# Nanobody design against ADP-ribosyl-(dinitrogen reductase) hydrolase

The target was ADP-ribosyl-(dinitrogen reductase) hydrolase from Pseudomonadota, possibly a single domain of it: MKNLITSQSVLDHIWEKHQLRRVDVEECFLNHFESKYIEDDRTKNKTNPPTYWFISENHQSVRLKVACVFKDGHVYLKTAYPPNEVELSIYNNSK

The starting nanobody, numbered sequentially along its chain, was: QVQLQESGGGLVQPGGSLRLSCAASGRTFSNANPSWFRQAPGKEREFVAVAEWFRGIPFYADSVQGRFTVSRDDAKNTVYLQMNSLKPEDTAVYYCAIRVVDENNRPVTYWGQGTQVTVSS

Predicted starting complex, target first:
Amino acid sequence: MKNLITSQSVLDHIWEKHQLRRVDVEECFLNHFESKYIEDDRTKNKTNPPTYWFISENHQSVRLKVACVFKDGHVYLKTAYPPNEVELSIYNNSK
Amino acid sequence: QVQLQESGGGLVQPGGSLRLSCAASGRTFSNANPSWFRQAPGKEREFVAVAEWFRGIPFYADSVQGRFTVSRDDAKNTVYLQMNSLKPEDTAVYYCAIRVVDENNRPVTYWGQGTQVTVSS
């Protein structure tokens, strides 16, 4: 998935904190039902481009939140981790 | 209910090209991510390409990256797969799929019937 950009620092972070690898993120994009993305408006200073997130699963059915930005025809991974119940509720109740 | 119909498969020589089409009826692609999978004899079905709706950035399996191009025409409710520089290892039945939620908010995948692609000299 060449259009998915994962920096080494992001990959190191999600591995150290959550034992996640690039393949887990790839699988989340492939399993993403309907392109539902939520803008992360918790950022006090709006980023350009904005950060979006969604909830999906890897091929082991592990539920994961994926946060990314979209720029110049590419998708840049910001982070990935198992969501909490509040994040699940927000995602499930959004359009 | 969604029905998916693939077309455009056939027999082609190595290095040749084919263009597959997948037309949907019953539901529009809308915000769905139509995708292509393939299954060769004796192998598991594998991902080929996905036409993402949000921002329109496609994803490809590494084995087809740079040779295959997925595109979508939402007005025609159709997704395409342009296959160039075909190799014998691309021989498979190609399936169109979409993943959506039903009226009970349950995930469901709809599959087409498949179209045979054979790359042989």
């Amino acid at each position: 998935m060449k259009n998915l950009i994962t920096s080494q620092s992001v990959l190191d972070h999600i591995w150290e904190k959550h034992q996640l690898r690039r393949v887990d993120v790839e699988e989340c994009f492939l399993n993403h039902f309907e392109s539902k993305y939520i803008e992360d408006d918790r950022t006090k200073n709006k980023t350009n481009p904005p950060t979006y997130w969604f909830i999906s699963e890897n091929h082991q059915s592990v539920r994961l939140k994926v946060a990314c930005v979209f720029k110049d025809g590419h998708v840049y991974l910001k982070t990935a981790y198992p969501p909490n119940e509040v994040e699940l509720s927000i995602y499930n109740n959004s359009k | 209910q969604v029905q998916l119909q693939e077309s455009g498969g056939g027999l082609v020589q190595p290095g040749g090209s084919l263009r597959l089409s997948c037309a949907a009826s019953g539901r529009t692609f809308s915000n769905a991510n139509p995708s292509w999978f393939r299954q060769a004899p004796g192998k598991e079905r594998e991902f080929v390409a996905v036409a993402e709706w949000f921002r329109g950035i496609p994803f490809y399996a590494d084995s087809v990256q740079g040779r295959f191009t997925v595109s979508r025409d939402d007005a025609k409710n159709t997704v395409y797969l342009q296959m160039n520089s075909l190799k014998p290892e691309d021989t498979a039945v190609y399936y169109c799929a979409i993943r959506v939620v039903d009226e009970n908010n349950r995930p469901v995948t709809y599959w087409g019937q498949g179209t045979q692609v054979t790359v042989s000299s």

Nothing was measured in the laboratory, and all structures and effects on binding were computational predictions.

## 1. Positions 54 and 57

The first step changed F to I at position 54 and I to S at position 57, both in CDR2, and the modelled interface deteriorated sharply. The binder's F54 had rested against target Y37, Y52 and F70, and its I57 against target N3, F70, G73, H74 and V75. The variant could not be placed reliably. Removing an aromatic ring and a nonpolar side chain together probably left this largely hydrophobic surface poorly covered. The starting design remained the running best.

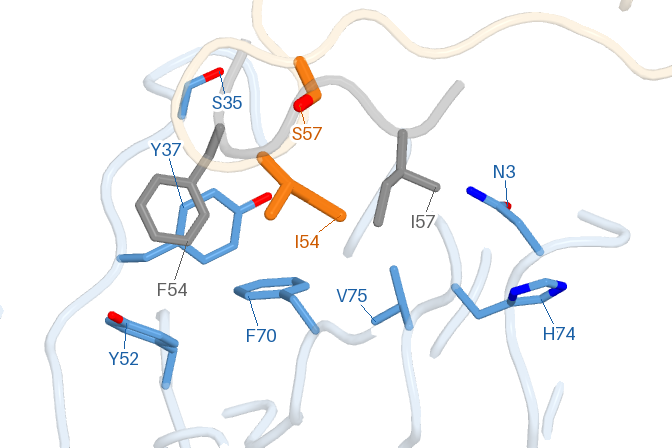
F to I at position 54 and I to S at position 57 are shown near target Y37, Y52, F70 and V75, with old side chains gray, new ones orange and target residues blue. Here and below, any dashes link polar atoms that lie close in one sampled model; some don't hold up in repeat predictions, and the text doesn't count them.

## 2. Positions 31 and 100

Mutating N to K at position 31 in CDR1 and V to A at position 100 in CDR3 improved the modelled interface. Both original residues had lain against target E34, and the binder's N31 had shared a backbone hydrogen bond with target S35. K31 only grazed target F33, E34 and S35, and A100 only grazed F33. These lighter contacts did not explain the gain, although a positive charge near the acidic E34 may have helped. Both mutations entered the running best.

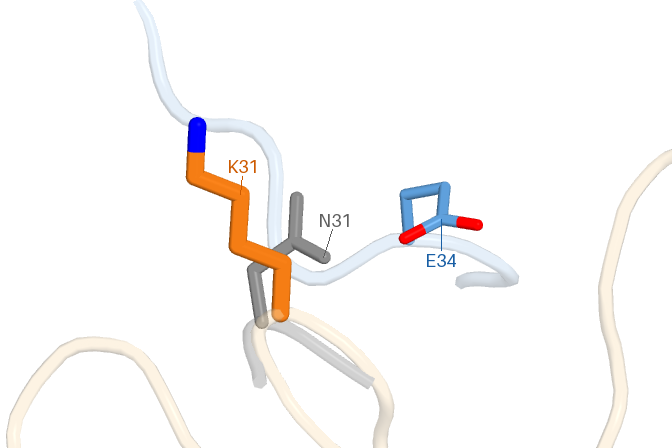
N to K at position 31 is shown beside target E34.

## 3. Positions 30 and 100

With S to H at position 30 in CDR1 and A to M at position 100, the modelled interface was essentially unchanged. Neither residue at position 30 made lasting contact, and the longer M100 merely brushed target F33 and E34. Elsewhere, the binder's K31, R99 and V101 gained hydrogen bonds, while the F54 backbone lost one to target S35. Neither mutation was kept.

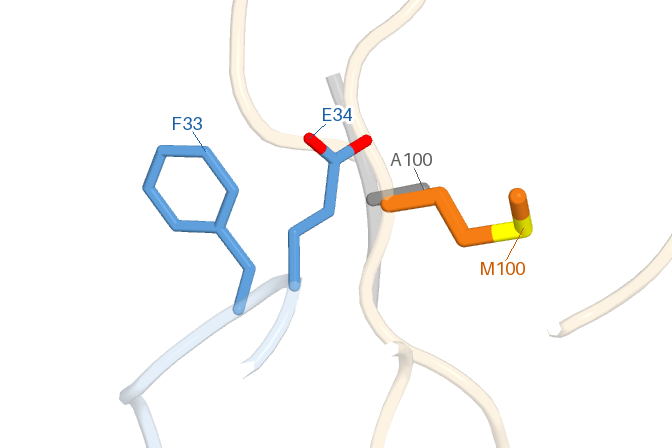
A to M at position 100 is shown with target F33 and E34.

## 4. Position 99

The mutation of R to Y at position 99 in CDR3 caused a large deterioration of the modelled interface. The arginine had lain along target N31 and F33, whereas the tyrosine variant had no dependable binding geometry. A rigid ring may have been unable to follow this surface as the long, flexible arginine did. R99 stayed.

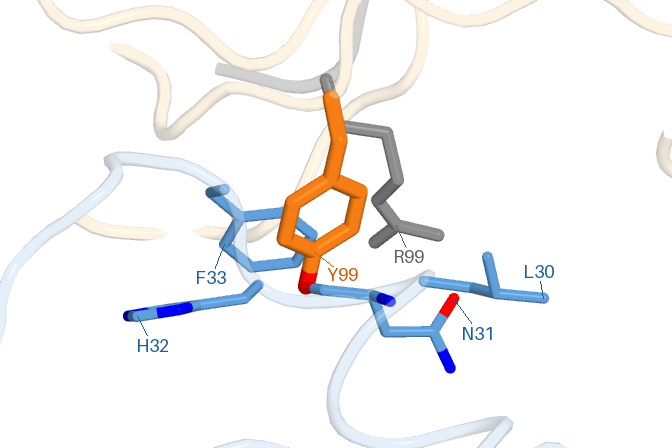
R to Y at position 99 is shown near target L30, N31, H32 and F33, with the variant laid onto the earlier design's pose.

## 5. Positions 54 and 59

When F to L at position 54 was combined with F to V at position 59, the modelled interface deteriorated severely. The binder's F54 had covered target Y37, Y52 and F70, while F59, also in CDR2, had touched target M1, N3, L4, F29 and V75. No convincing complex emerged. Both replacements were hydrophobic, which suggested that ring size or shape mattered at one or both sites. The pair was discarded.

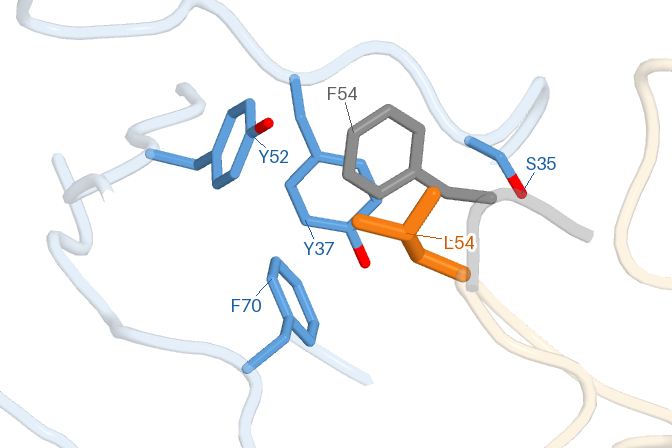
F to L at position 54 is shown with target S35, Y37, Y52 and F70.

## 6. Positions 27 and 55

Changing R to L at position 27 in CDR1 and R to K at position 55 in CDR2 left the modelled interface much as it was. Position 27 had no persistent contact in either form. K55 still leaned on target Y52 and F70 but lacked the arginine's hydrogen bond to Y52. That bond therefore appeared dispensable when a long, basic side chain preserved the packing. The running best was retained.

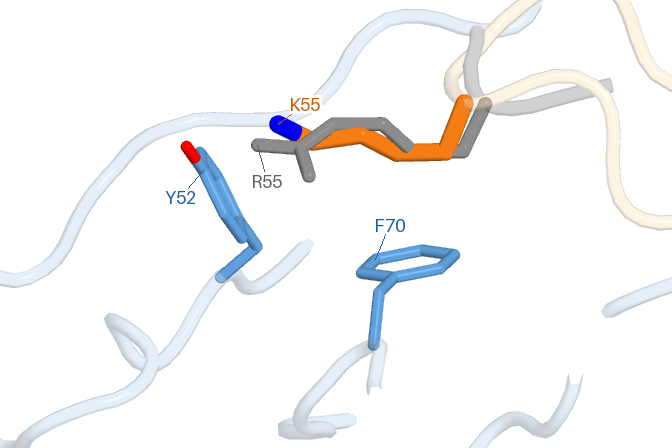
R to K at position 55 is shown against target Y52 and F70.

## 7. Positions 54 and 107

This step paired F to L at position 54 with P to D at position 107 in CDR3, and the modelled interface deteriorated greatly. The binder's P107 had rested on target F33, and F54 on the aromatic cluster of Y37, Y52 and F70. The variant's placement was too uncertain to assign contacts. Loss of the ring was again a plausible cause, but so was a carboxylate beside the nonpolar F33. Both mutations were dropped.

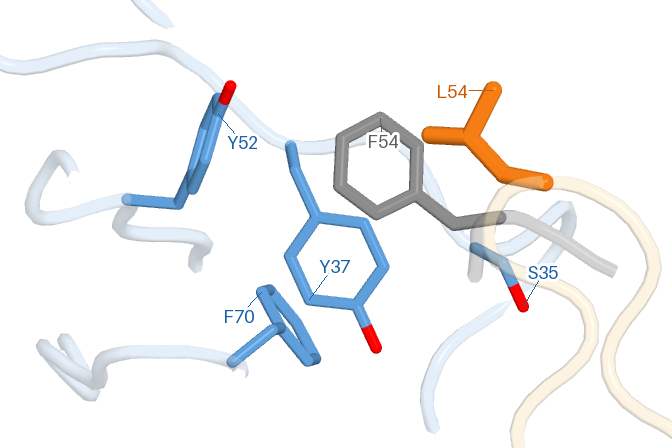
F to L at position 54 is shown among target S35, Y37, Y52 and F70.

## 8. Positions 58 and 107

The modelled interface improved after mutation of P to T at position 58 in CDR2 and P to V at position 107. T58 kept the backbone hydrogen bond to target N3, and V107 kept a nonpolar contact with target F33. The binder's E52 gained a hydrogen bond to target Y37, and R99 one to the backbone of target N31, while I57 withdrew from target N3 and H74. Releasing the proline constraints may have let the loops settle, though neither mutation could be credited alone. Both were carried forward.

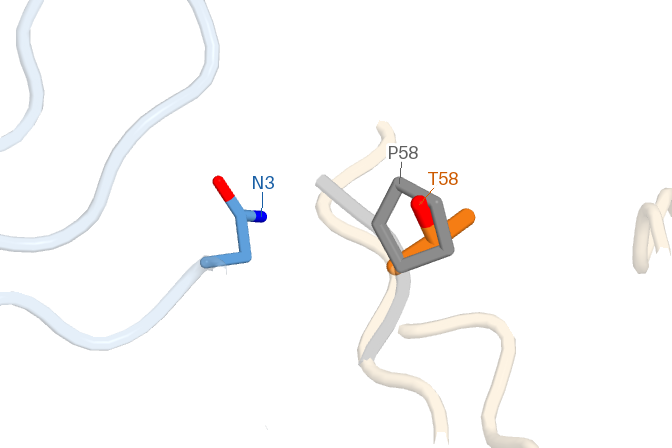
P to T at position 58 is shown next to target N3.

## 9. Position 53

A mutation of W to A at position 53 in CDR2 made no appreciable difference to the modelled interface. The tryptophan had pressed against target S35, whereas the alanine hydrogen-bonded to it through its backbone. The binder's I57 also lost contact with target G73. The large ring seemed to contribute little beside this small polar residue, but the running best kept W53.

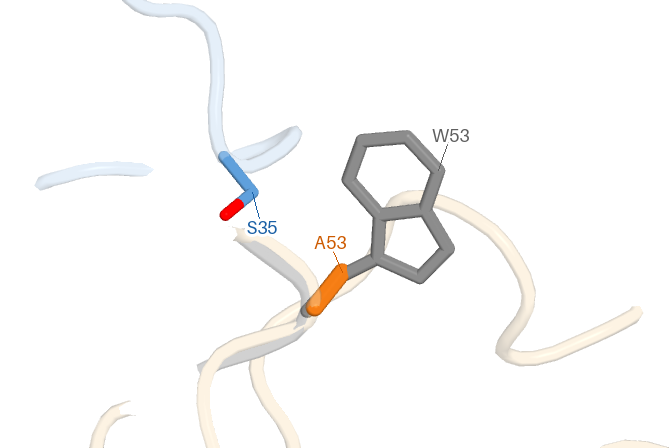
W to A at position 53 is shown beside target S35.

## 10. Positions 59 and 99

Introducing F to Y at position 59 together with R to S at position 99 made the modelled interface deteriorate steeply. The binder's F59 had occupied the mostly nonpolar site around target M1, L4, F29 and V75, and R99 had engaged target N31 and F33. No trustworthy arrangement was found for the variant. The added hydroxyl may have fitted poorly, the serine may have been too short, or both. Neither was adopted.

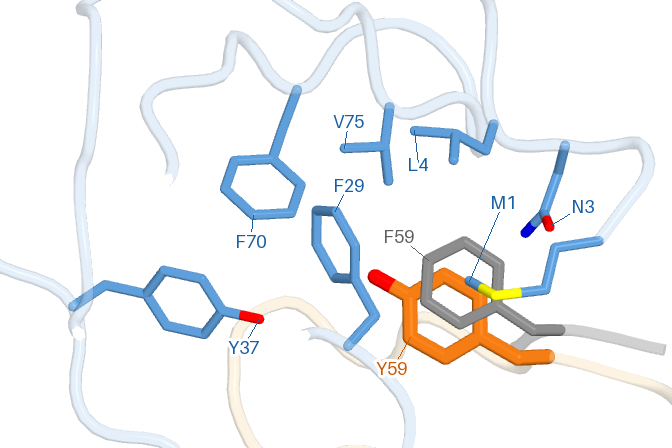
F to Y at position 59 is shown with target M1, N3, L4, F29, Y37, F70 and V75.

## 11. Position 52

Mutation of E to P at position 52 in CDR2 brought a major deterioration of the modelled interface. The glutamate had hydrogen-bonded to target Y37, but the proline scarcely reached S35 and Y37. The binder's F54 lost its backbone bond to target S35, and new contacts from F47 to target M1 and V50 to target L30 did not compensate. Proline offered no polar side chain and may also have distorted the loop, so it was set aside.

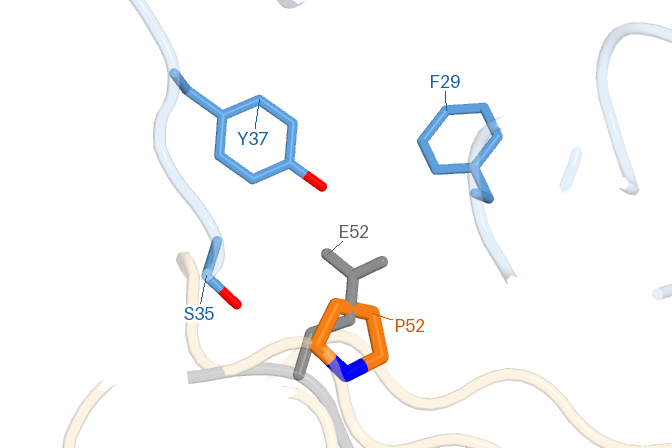
E to P at position 52 is shown near target F29, S35 and Y37.

## 12. Positions 53 and 55

With W to A at position 53 and R to P at position 55, the modelled interface deteriorated heavily. A53 again made a backbone bond to target S35. P55 still touched target F70 but lost both packing and hydrogen bonding with target Y52, and the binder's K31 lost its backbone pairing with S35. Since the alanine alone had been tolerated, the proline was the likelier cause. The running best stood.

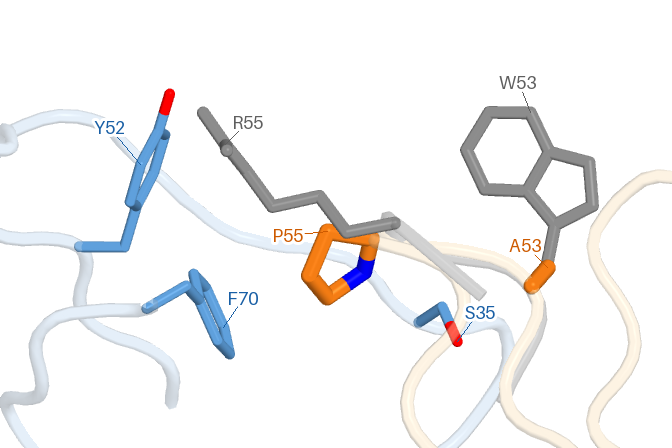
W to A at position 53 and R to P at position 55 are shown with target S35, Y52 and F70.

## 13. Position 52

Changing E to K at position 52 improved the modelled interface. The glutamate's hydrogen bond to target Y37 gave way to bonds from the lysine to the backbone of target F29 and H32. Lysine can donate to backbone carbonyls, as a charged glutamate cannot, and this probably suited the end of the helix containing F29. The binder's N33 also gained a bond to the backbone of target F33, while K31 altered its bonding to target S35 and F54 lost its bond there. K52 joined the running best.

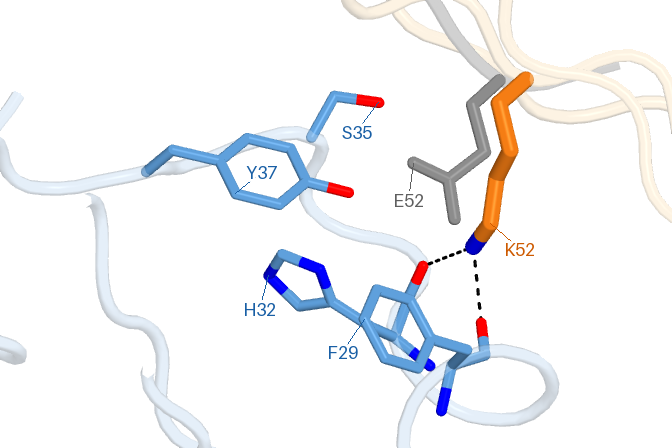
E to K at position 52 is shown with target F29, H32, S35 and Y37.

## 14. Positions 58 and 99

A large deterioration of the modelled interface followed T to F at position 58 combined with R to Y at position 99. F58 preserved the backbone bond to target N3. Y99 lay against target F33 but lost the arginine's packing and hydrogen bond with target N31. The binder's F59 also parted from target V75, and V101 from F33, although I57 regained target H74. The mutations were not retained.

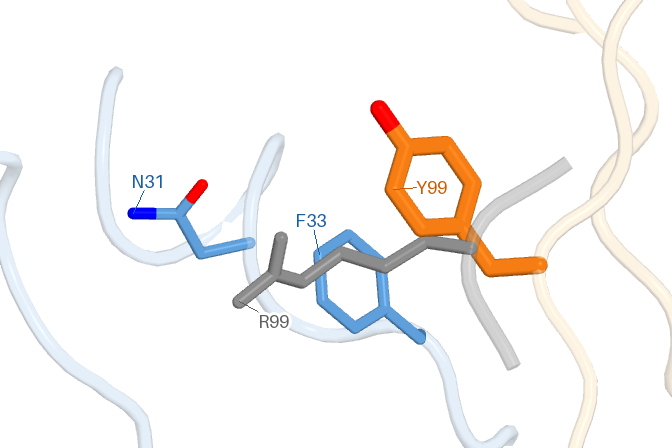
R to Y at position 99 is shown near target N31 and F33.

## 15. Position 55

On its own, R to P at position 55 made the modelled interface deteriorate drastically. Contact with target F70 survived, but the hydrogen bond to target Y52 did not. Further away, the binder's N33 lost its bond to target S35, and F59 its contact with target L4. Because lysine had been tolerated without the Y52 bond, the likelier explanation was proline's short reach or its constraint on the CDR2 backbone. R55 remained.

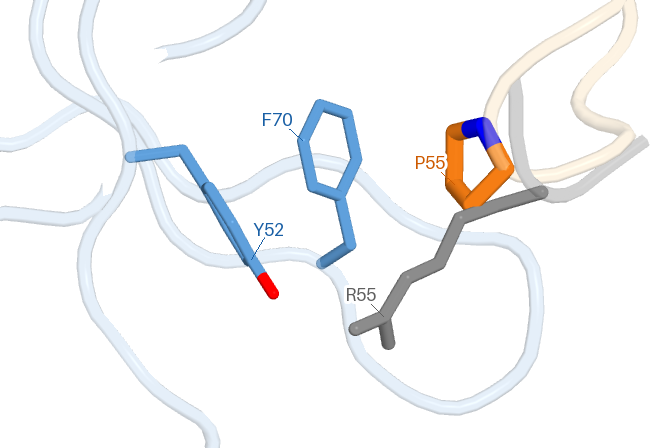
R to P at position 55 is shown against target Y52 and F70.

## 16. Position 99

When R to Y at position 99 was made alone in the running best, the modelled interface deteriorated, though less than in step 14. Tyrosine again touched target F33 while giving up both interactions with target N31, and the binder's V101 again lost F33. An aromatic contact apparently could not replace a side chain that spanned both target residues. The larger loss in step 14 suggested an additional cost from F58. Arginine was kept.

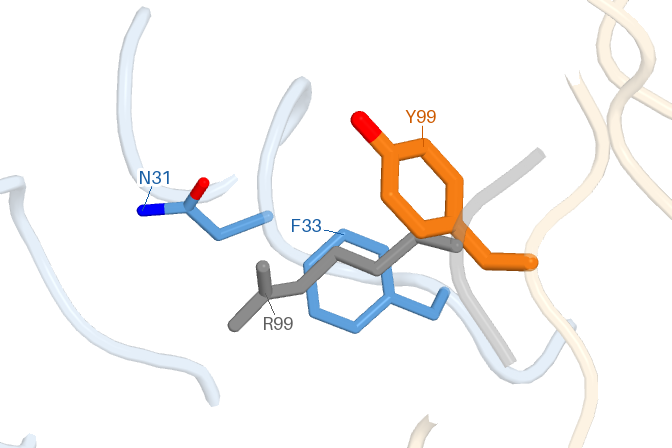
R to Y at position 99 is shown with target N31 and F33.

## The final design and the target's preferences

The best design overall came from step 13 and carried K31, K52, T58, A100 and V107. Its modelled interface was much improved over the start and was predicted with confidence.

Its sequence was: QVQLQESGGGLVQPGGSLRLSCAASGRTFSKANPSWFRQAPGKEREFVAVAKWFRGITFYADSVQGRFTVSRDDAKNTVYLQMNSLKPEDTAVYYCAIRAVDENNRVVTYWGQGTQVTVSS

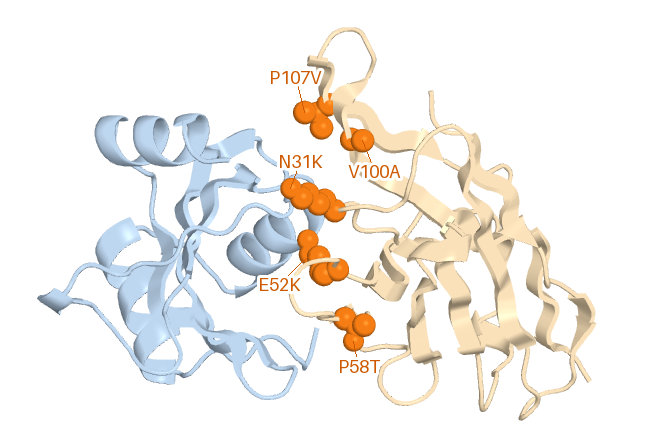
The final complex is shown with the target pale blue, the binder pale orange and side chains that differ from the start as orange spheres.

The predictions favored a hydrophobic CDR2 core, with F54 against target Y37, Y52 and F70, I57 against F70, G73 and V75, and F59 against M1, L4, F29 and V75. Every variant that altered these binder residues fared much worse, although each carried two mutations, so their separate contributions remained unresolved.

Around this core, the predictions favored long, basic side chains: lysine at binder position 52 for the backbone of target F29 and H32, arginine or lysine at 55 beside target Y52 and F70, and arginine at 99 across target N31 and F33. The binder's V101 and V107 supplied nonpolar cover for F33, while the backbones of T58 and Y60 bonded to target N3 and M1. The pairs K31 with A100 and T58 with V107 were favored only as pairs, and positions 27, 30 and 53 appeared permissive. The changes to avoid, on these predictions, were proline at 52 or 55, tyrosine at 99 and, less certainly, smaller or more polar residues in the core, serine at 99, phenylalanine at 58 and aspartate at 107.